How does a helical binder grip a surface where greasy and charged side chains lie side by side? This site, on a cupin type-2 domain-containing protein from Methanocella arvoryzae, mixes aromatic and aliphatic groups with acids and bases, so a partner must cover the former without stranding the latter. Every structure here is computed, and every effect on binding is judged from those models rather than measured.

The target: MSDMMETPIYKGKPPAVHNVDDYRRGLRNRPNESTIEVTAQHKVDLWTIMPGLTMPEHLHPGSECVLLVIDGRGDITIAGQTSDLKKGSLTIIPPHAHHSVRNTGPDPLVILTTQGPGPFETRVEESPGSEKIY

The starting binder, an 80-residue minibinder: MSRRRREGRRFLRNKLEDEADHLIELAARGDPDLVPLYRQLAAQVERALASGDPELVRLKRRIQRAYADYVERQERRRRR

Here is the predicted structure of the unmutated complex.
Amino acid sequence: MSDMMETPIYKGKPPAVHNVDDYRRGLRNRPNESTIEVTAQHKVDLWTIMPGLTMPEHLHPGSECVLLVIDGRGDITIAGQTSDLKKGSLTIIPPHAHHSVRNTGPDPLVILTTQGPGPFETRVEESPGSEKIY
Amino acid sequence: MSRRRREGRRFLRNKLEDEADHLIELAARGDPDLVPLYRQLAAQVERALASGDPELVRLKRRIQRAYADYVERQERRRRR
Repeated sequence: MSDMMETPIYKGKPPAVHNVDDYRRGLRNRPNESTIEVTAQHKVDLWTIMPGLTMPEHLHPGSECVLLVIDGRGDITIAGQTSDLKKGSLTIIPPHAHHSVRNTGPDPLVILTTQGPGPFETRVEESPGSEKIY
Repeated sequence: MSRRRREGRRFLRNKLEDEADHLIELAARGDPDLVPLYRQLAAQVERALASGDPELVRLKRRIQRAYADYVERQERRRRR
């Protein structure tokens, strides 16, 4: 009658163990997003940003984003405040906070991000919200 | 349209395309995780279409086809 589960039964798919390095993919002209997993609570992605590239300013209205630098260097601007990024840098980007990321180094900038909770939405520099152009 | 707005719209489009590629991979594997992903992604694509980016029409068709194919395969499996 113990509820102490030593091997919990996960409803749906069995849990998987990922190697994040399997998701690296450099693109010459834009950042690459490789999605590792999506659940109701988390969207987990690996970003590869080649030298000189930028993840342009954007926000996530309902999700907090944890960002961890796996490799490389650059900087991040969150709500107007810029900080350096290097391997091991970790930050939490609040919901609705504008942010952008630059690769300022000679090697790929590889970043693990997790967002949650859903829905996982991205918004970019916005025009007036009710504007319709046909 | 300003350079910043063009960069942002391109980033969003590319991001949605990357997420569609992931959905298509899930569909090809018969992975039921595509169902919640499809619903979320379809909603984002519809919102982006309302802002007037016509290139997203093709993206919409891609994800709808992948989802429809998955549903047909699951229905065939039930009938077996």

Each mutant alters the running best, initially this binder, and its replacements carry forward only if it takes that place.

What does D18E+Q44F do? Prediction: the mutant is a much poorer binder, with no reliable docked model. Binder D18 pairs with target R30 and hydrogen-bonds to the E33 backbone, while binder Q44 bonds to the backbones of target F120 and T122. Glutamate may overreach, and phenylalanine cannot make such bonds.

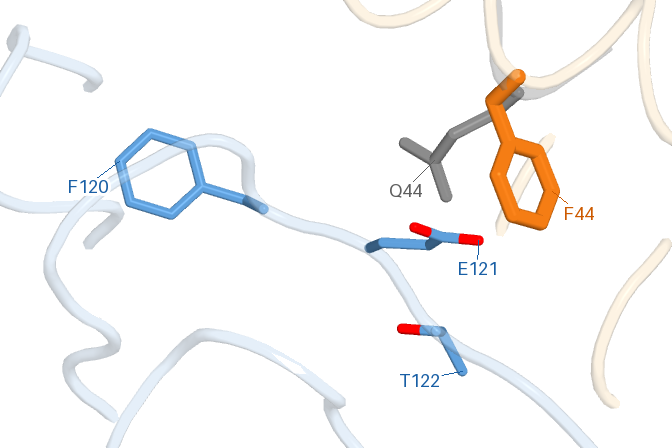
Q44F overlaid on the earlier pose near F120, E121 and T122, with the old side chain gray, the new orange and target residues blue. Each close-up shows one of several predicted models, with close polar atoms joined by dashes; the discussion ignores those that don't recur across predictions.

How does E7K+D18S fare? Prediction: the pair is neutral. Serine gives up the salt bridge to target R30 but keeps the E33 backbone bond and removes an acid beside that glutamate, perhaps an even trade. Binder K7 settles against target P56.

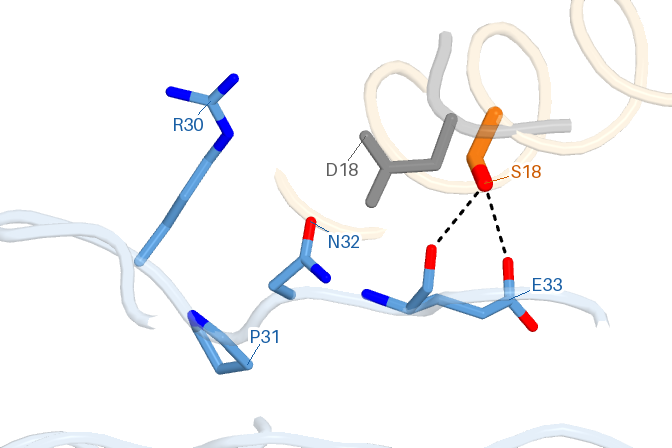
D18S beside target R30 and E33.

And R4E+K15L? Prediction: binding is about unchanged. Binder R4 only grazes the target. Leucine at 15 loses the salt bridge to target E33, but escapes the like charge of K43 and still covers W47 and T122, suggesting that lysine's hydrocarbon stem does much of its work.

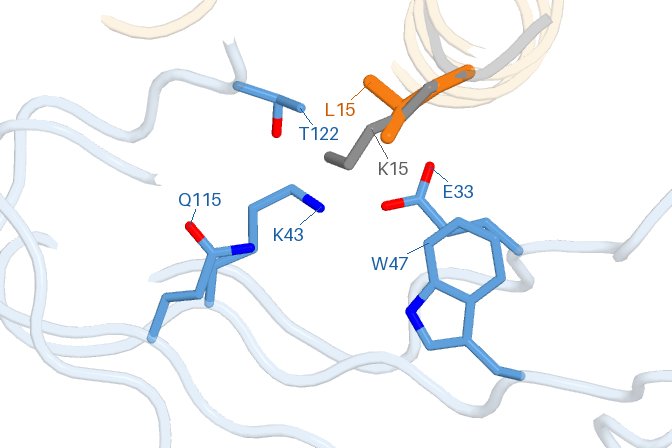
K15L among target E33, K43, W47 and T122.

What comes of F11W+D33N? Prediction: the mutant is a poorer binder. Tryptophan keeps phenylalanine's partners, target W47, M55, P56 and H58, and adds T122 and V124. However, binder D31 and position 33 both lose salt bridges to target K13, which may outweigh the extra packing.

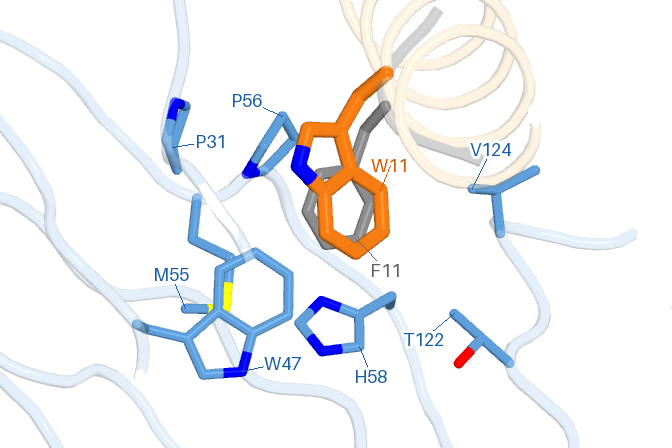
F11W against target W47, M55, P56 and H58.

What about F11L+Q40W? Prediction: the combination is strongly deleterious, leaving no trustworthy pose. Leucine offers less surface to the patch around target W47, and tryptophan replaces a glutamine bonded to the target F120 backbone. Either could be responsible.

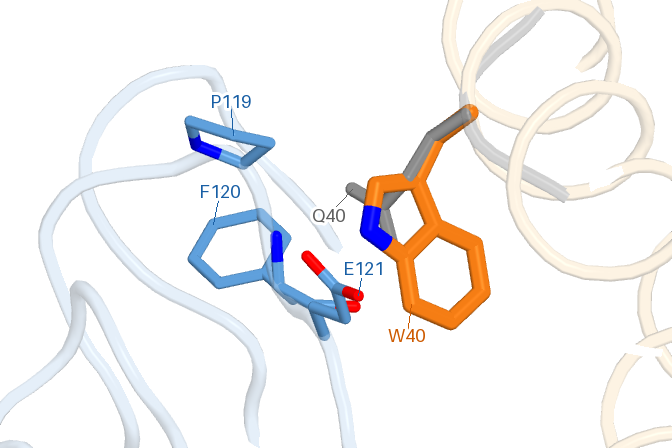
Q40W overlaid on the earlier pose near target F120 and E121.

Where does L12Y+D18N+D33E lead? Prediction: to a poorer binder. Tyrosine packs on target T122 and V124, as leucine does. Asparagine bonds to target E33 and T35 but forfeits the R30 salt bridge, and the acid at binder 33 switches from target K13 to K11. Binder K15 also slips off target W47, possibly the costlier loss.

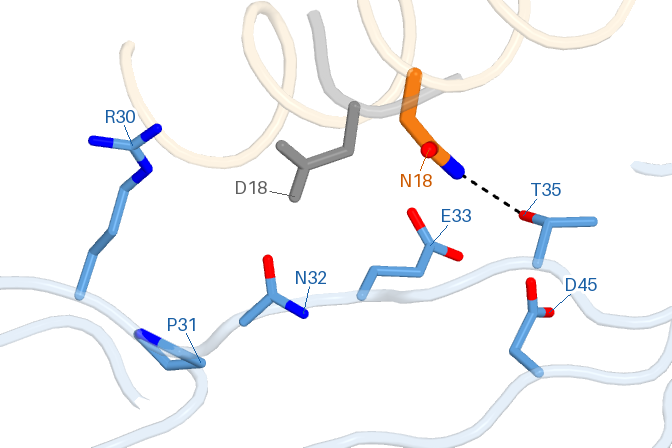
D18N near target R30, E33 and T35.

What happens with R5K+K15E? Prediction: a far poorer binder, with no dependable placement. R5K keeps the charge beside target E125, whereas K15E puts an acid where lysine pairs with target E33. Repulsion there is the likelier cause.

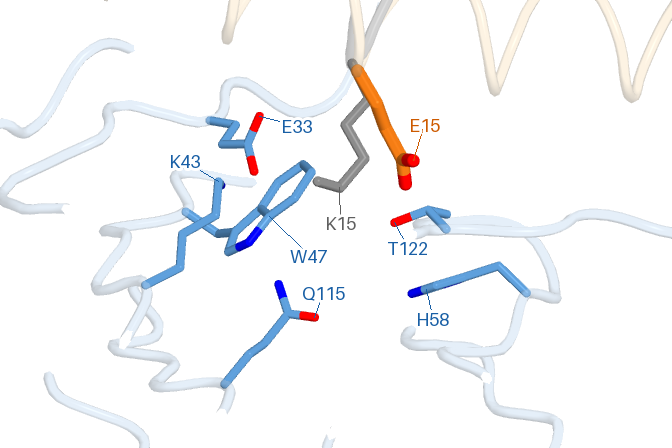
K15E overlaid on the earlier pose near target E33, K43 and W47.

What does R5G+R9L bring? Prediction: the pair is beneficial, and becomes the running best. Glycine gives up most of arginine's contact with target E125, and leucine merely brushes V124. Elsewhere, binder R47 no longer sits near the like charge of target R123, but the contacts do not clearly explain the gain.

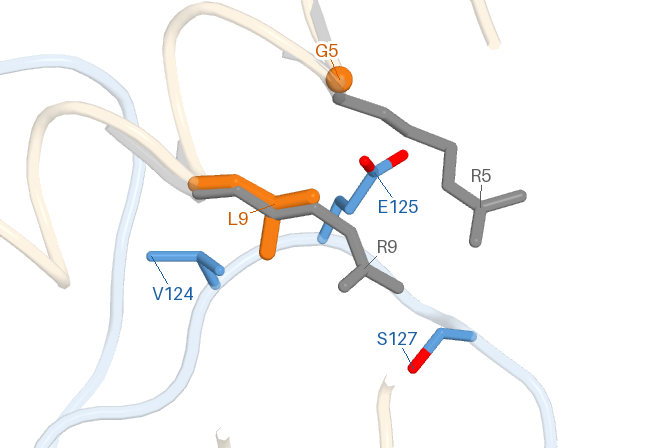
R5G+R9L near target V124, E125 and S127.

How about G5D+L12D? Prediction: this is strongly deleterious, and no convincing complex forms. One new acid would sit near target E125, and the other replaces a leucine lying on target T122 and V124. Repulsion and the cost of burying charge are both plausible.

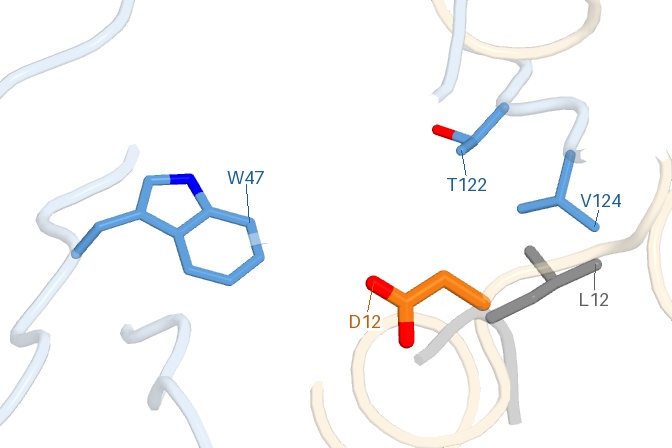
L12D overlaid on the earlier pose near target W47, T122 and V124.

What follows from G5M+N14W? Prediction: a better binder, and the new running best. Methionine lies along target E125, E126 and Y134, where glycine offers almost nothing, and binder L9 and L12 also meet Y134. Tryptophan extends asparagine's contact with target R30 to P31. Both replacements add nonpolar surface, and either may drive the gain.

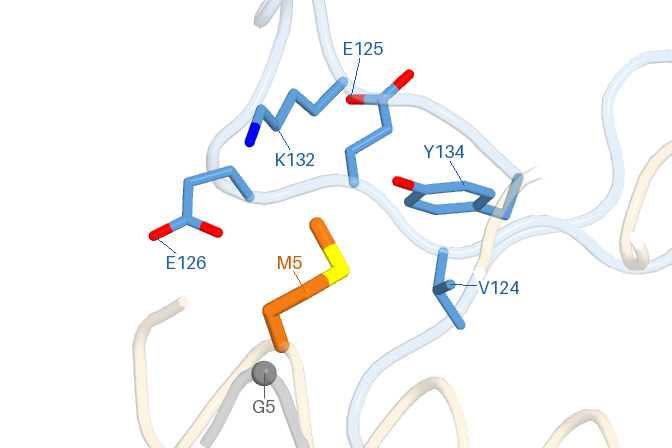
G5M beside target E125, E126 and Y134.

What is the effect of M5I+F11H+L37S? Prediction: the mutant binds far more poorly. The pose shifts, and binder positions 5, 9 and 12 leave target Y134. The more polar histidine loses target H58, and serine loses leucine's hold on V38. Eroded hydrophobic packing probably explains the drop.

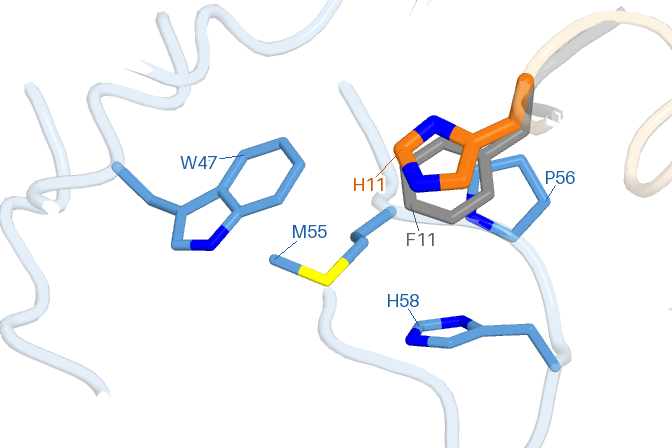
F11H by target W47, M55, P56 and H58.

And G8L+Y67F? Prediction: the pair is neutral. Leucine rests on target V124, which glycine only skims, while binder position 67 has no lasting partner with either ring. Added contact need not improve a design.

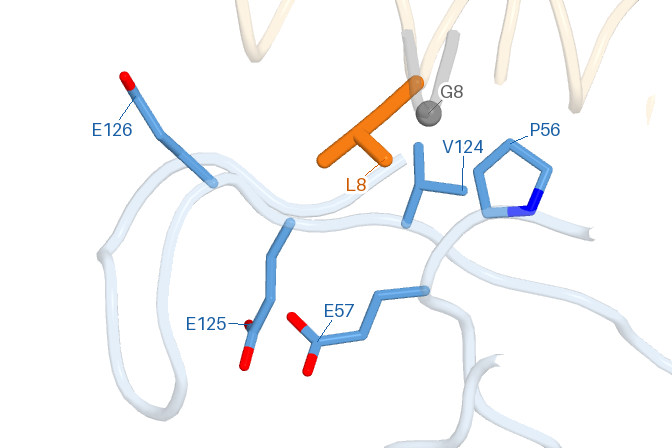
G8L near target P56 and V124.

How does K15R+L37I+R47N turn out? Prediction: it is deleterious. Arginine adds a salt bridge to target D45 and a hydrogen bond to Q115, and isoleucine stays on V38. But binder N47 loses the target E121 salt bridge, and target Y134 parts from binder positions 5, 9, 12 and 47. Those losses appear to dominate.

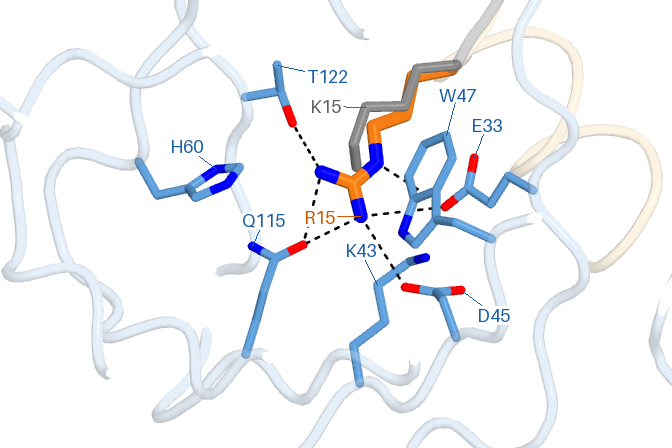
K15R among target E33, D45, W47 and Q115.

What does E19D+P32A+S51D give? Prediction: a poorer binder. The shorter acid at 19 keeps its salt bridge to target K43 but packs less. Binder position 32 leaves target G12, and positions 51, 5, 9 and 12 leave Y134. Thinner packing may be the cause.

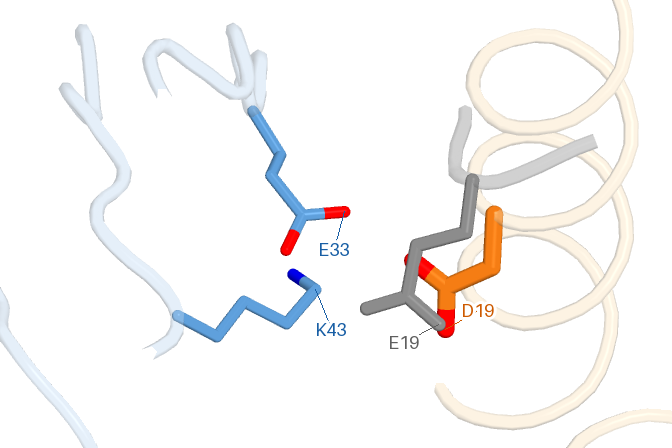
E19D beside target E33 and K43.

What about D18Q+Q44L? Prediction: the pair is strongly deleterious. Glutamine trades target R30 and E33 for a hydrogen bond to N32, leucine cannot bond to the F120 and T122 backbones, and the Y134 packing goes. As with D18E+Q44F, a longer residue at 18 accompanies a nonpolar one at 44, so their effects cannot be separated.

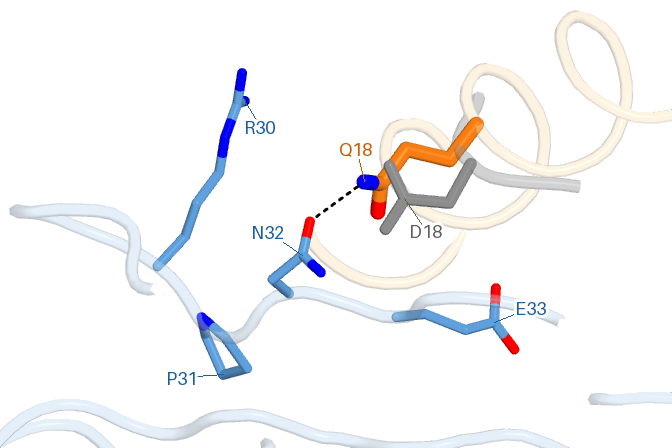
D18Q near target R30, N32 and E33.

What comes of H22S+D53A+V57E? Prediction: the mutant is a better binder and becomes the running best. Serine keeps histidine's contact with target T35 and adds a bond to its backbone. Binder A53 has no steady partner, and binder E57 sits near the like charge of target E121. The pose shifts: binder M5 and L9 leave target Y134, but binder R4 reaches target E57, W14 reaches P56, and E17 pairs with R30. The smaller serine may permit this reseating.

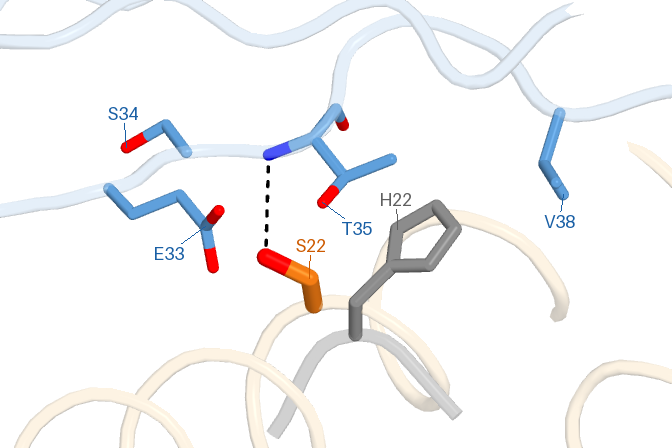
H22S beside target S34 and T35.

How does G8L+S51D fare? Prediction: it is a much poorer binder. Leucine again meets target V124, and position 51 has no steady contact before or after. The pose moves, pulling binder R4, M5 and W14 off target E57, E125 and P31, respectively. Which replacement moves it is unclear.

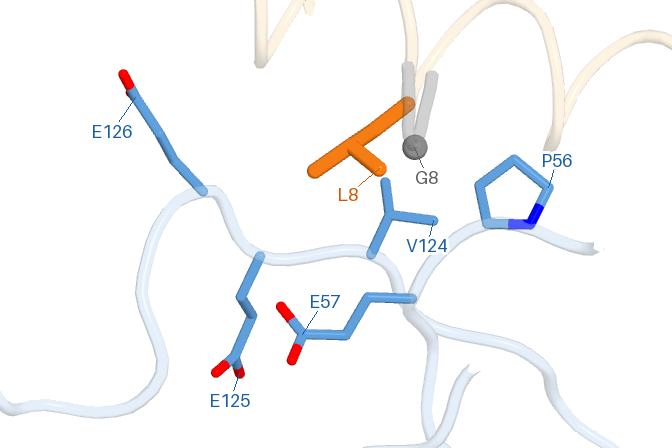
G8L near target P56, E57 and V124.

And G8L+G30K+Y70F? Prediction: the effect is neutral. Leucine packs on target E57, V124 and E126, the new lysine pairs with target E37, and phenylalanine keeps tyrosine's contact with V38. Losses may offset these gains, including the salt bridge from binder E19 to target K43.

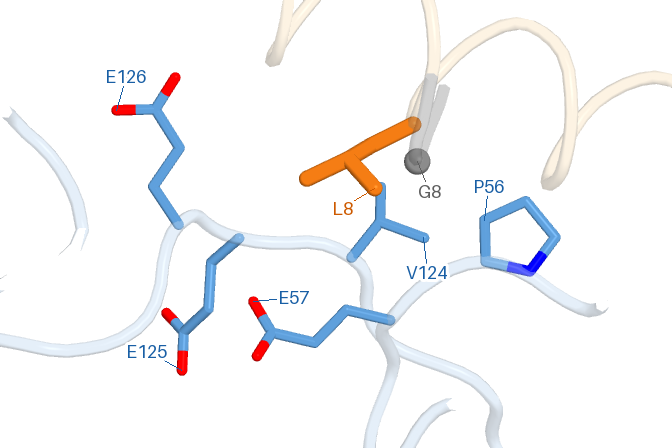
G8L among target E57, V124 and E126.

What does G8L+G30K+E46Y do? Prediction: it is strongly deleterious, with no credible docking. G8L+G30K is tolerated alongside Y70F, so suspicion falls on E46Y or the absence of Y70F. Binder E46 has no steady target partner, so the contacts offer no explanation.

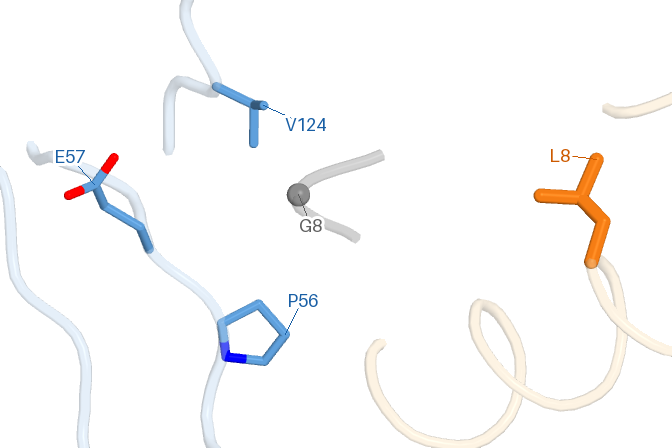
G8L overlaid on the earlier pose near target P56, E57 and V124.

The best design overall carries R5M+R9L+N14W+H22S+D53A+V57E. It is a far better predicted binder than the start, and its interface is modelled with confidence.

Its sequence: MSRRMREGLRFLRWKLEDEADSLIELAARGDPDLVPLYRQLAAQVERALASGAPELERLKRRIQRAYADYVERQERRRRR

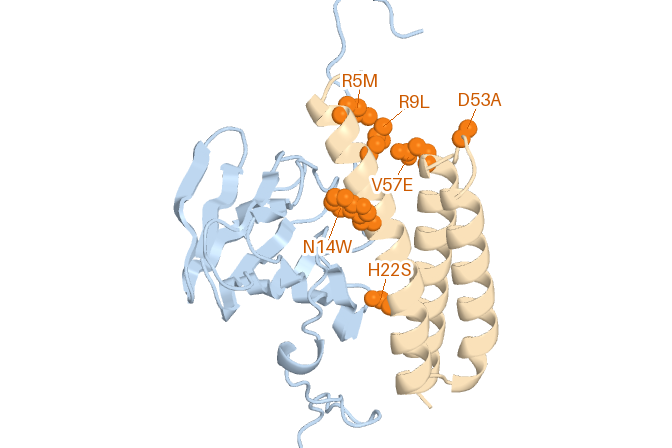
The final complex, with the target pale blue, the binder pale orange and side chains that differ from the start as orange spheres.

So what does this target want? The predictions favor a first helix with substantial nonpolar side chains: binder M5 along target V124 to E126, F11 on W47, M55, P56 and H58, and W14 across R30, P31 and P56. Binder position 15 suits a hydrocarbon stem over target W47 and T122.

Around that core, the models favor matched charges, with binder R4 and K15 facing target E57 and E33, binder E17 and D18 facing R30, and binder E19 facing K43. Short hydrogen-bonding side chains suit binder 18 and 22, beside the target backbone at E33 and T35. In the final pose the third helix contributes too: binder K60 pairs with target E121, and binder Y67, Y70 and V71 cover V38.

The predictions disfavor mutants with acids at binder 12 or 15, replacements for F11, or a longer residue at 18 combined with a nonpolar one at 44. Because these replacements come in groups, each warning is an inference.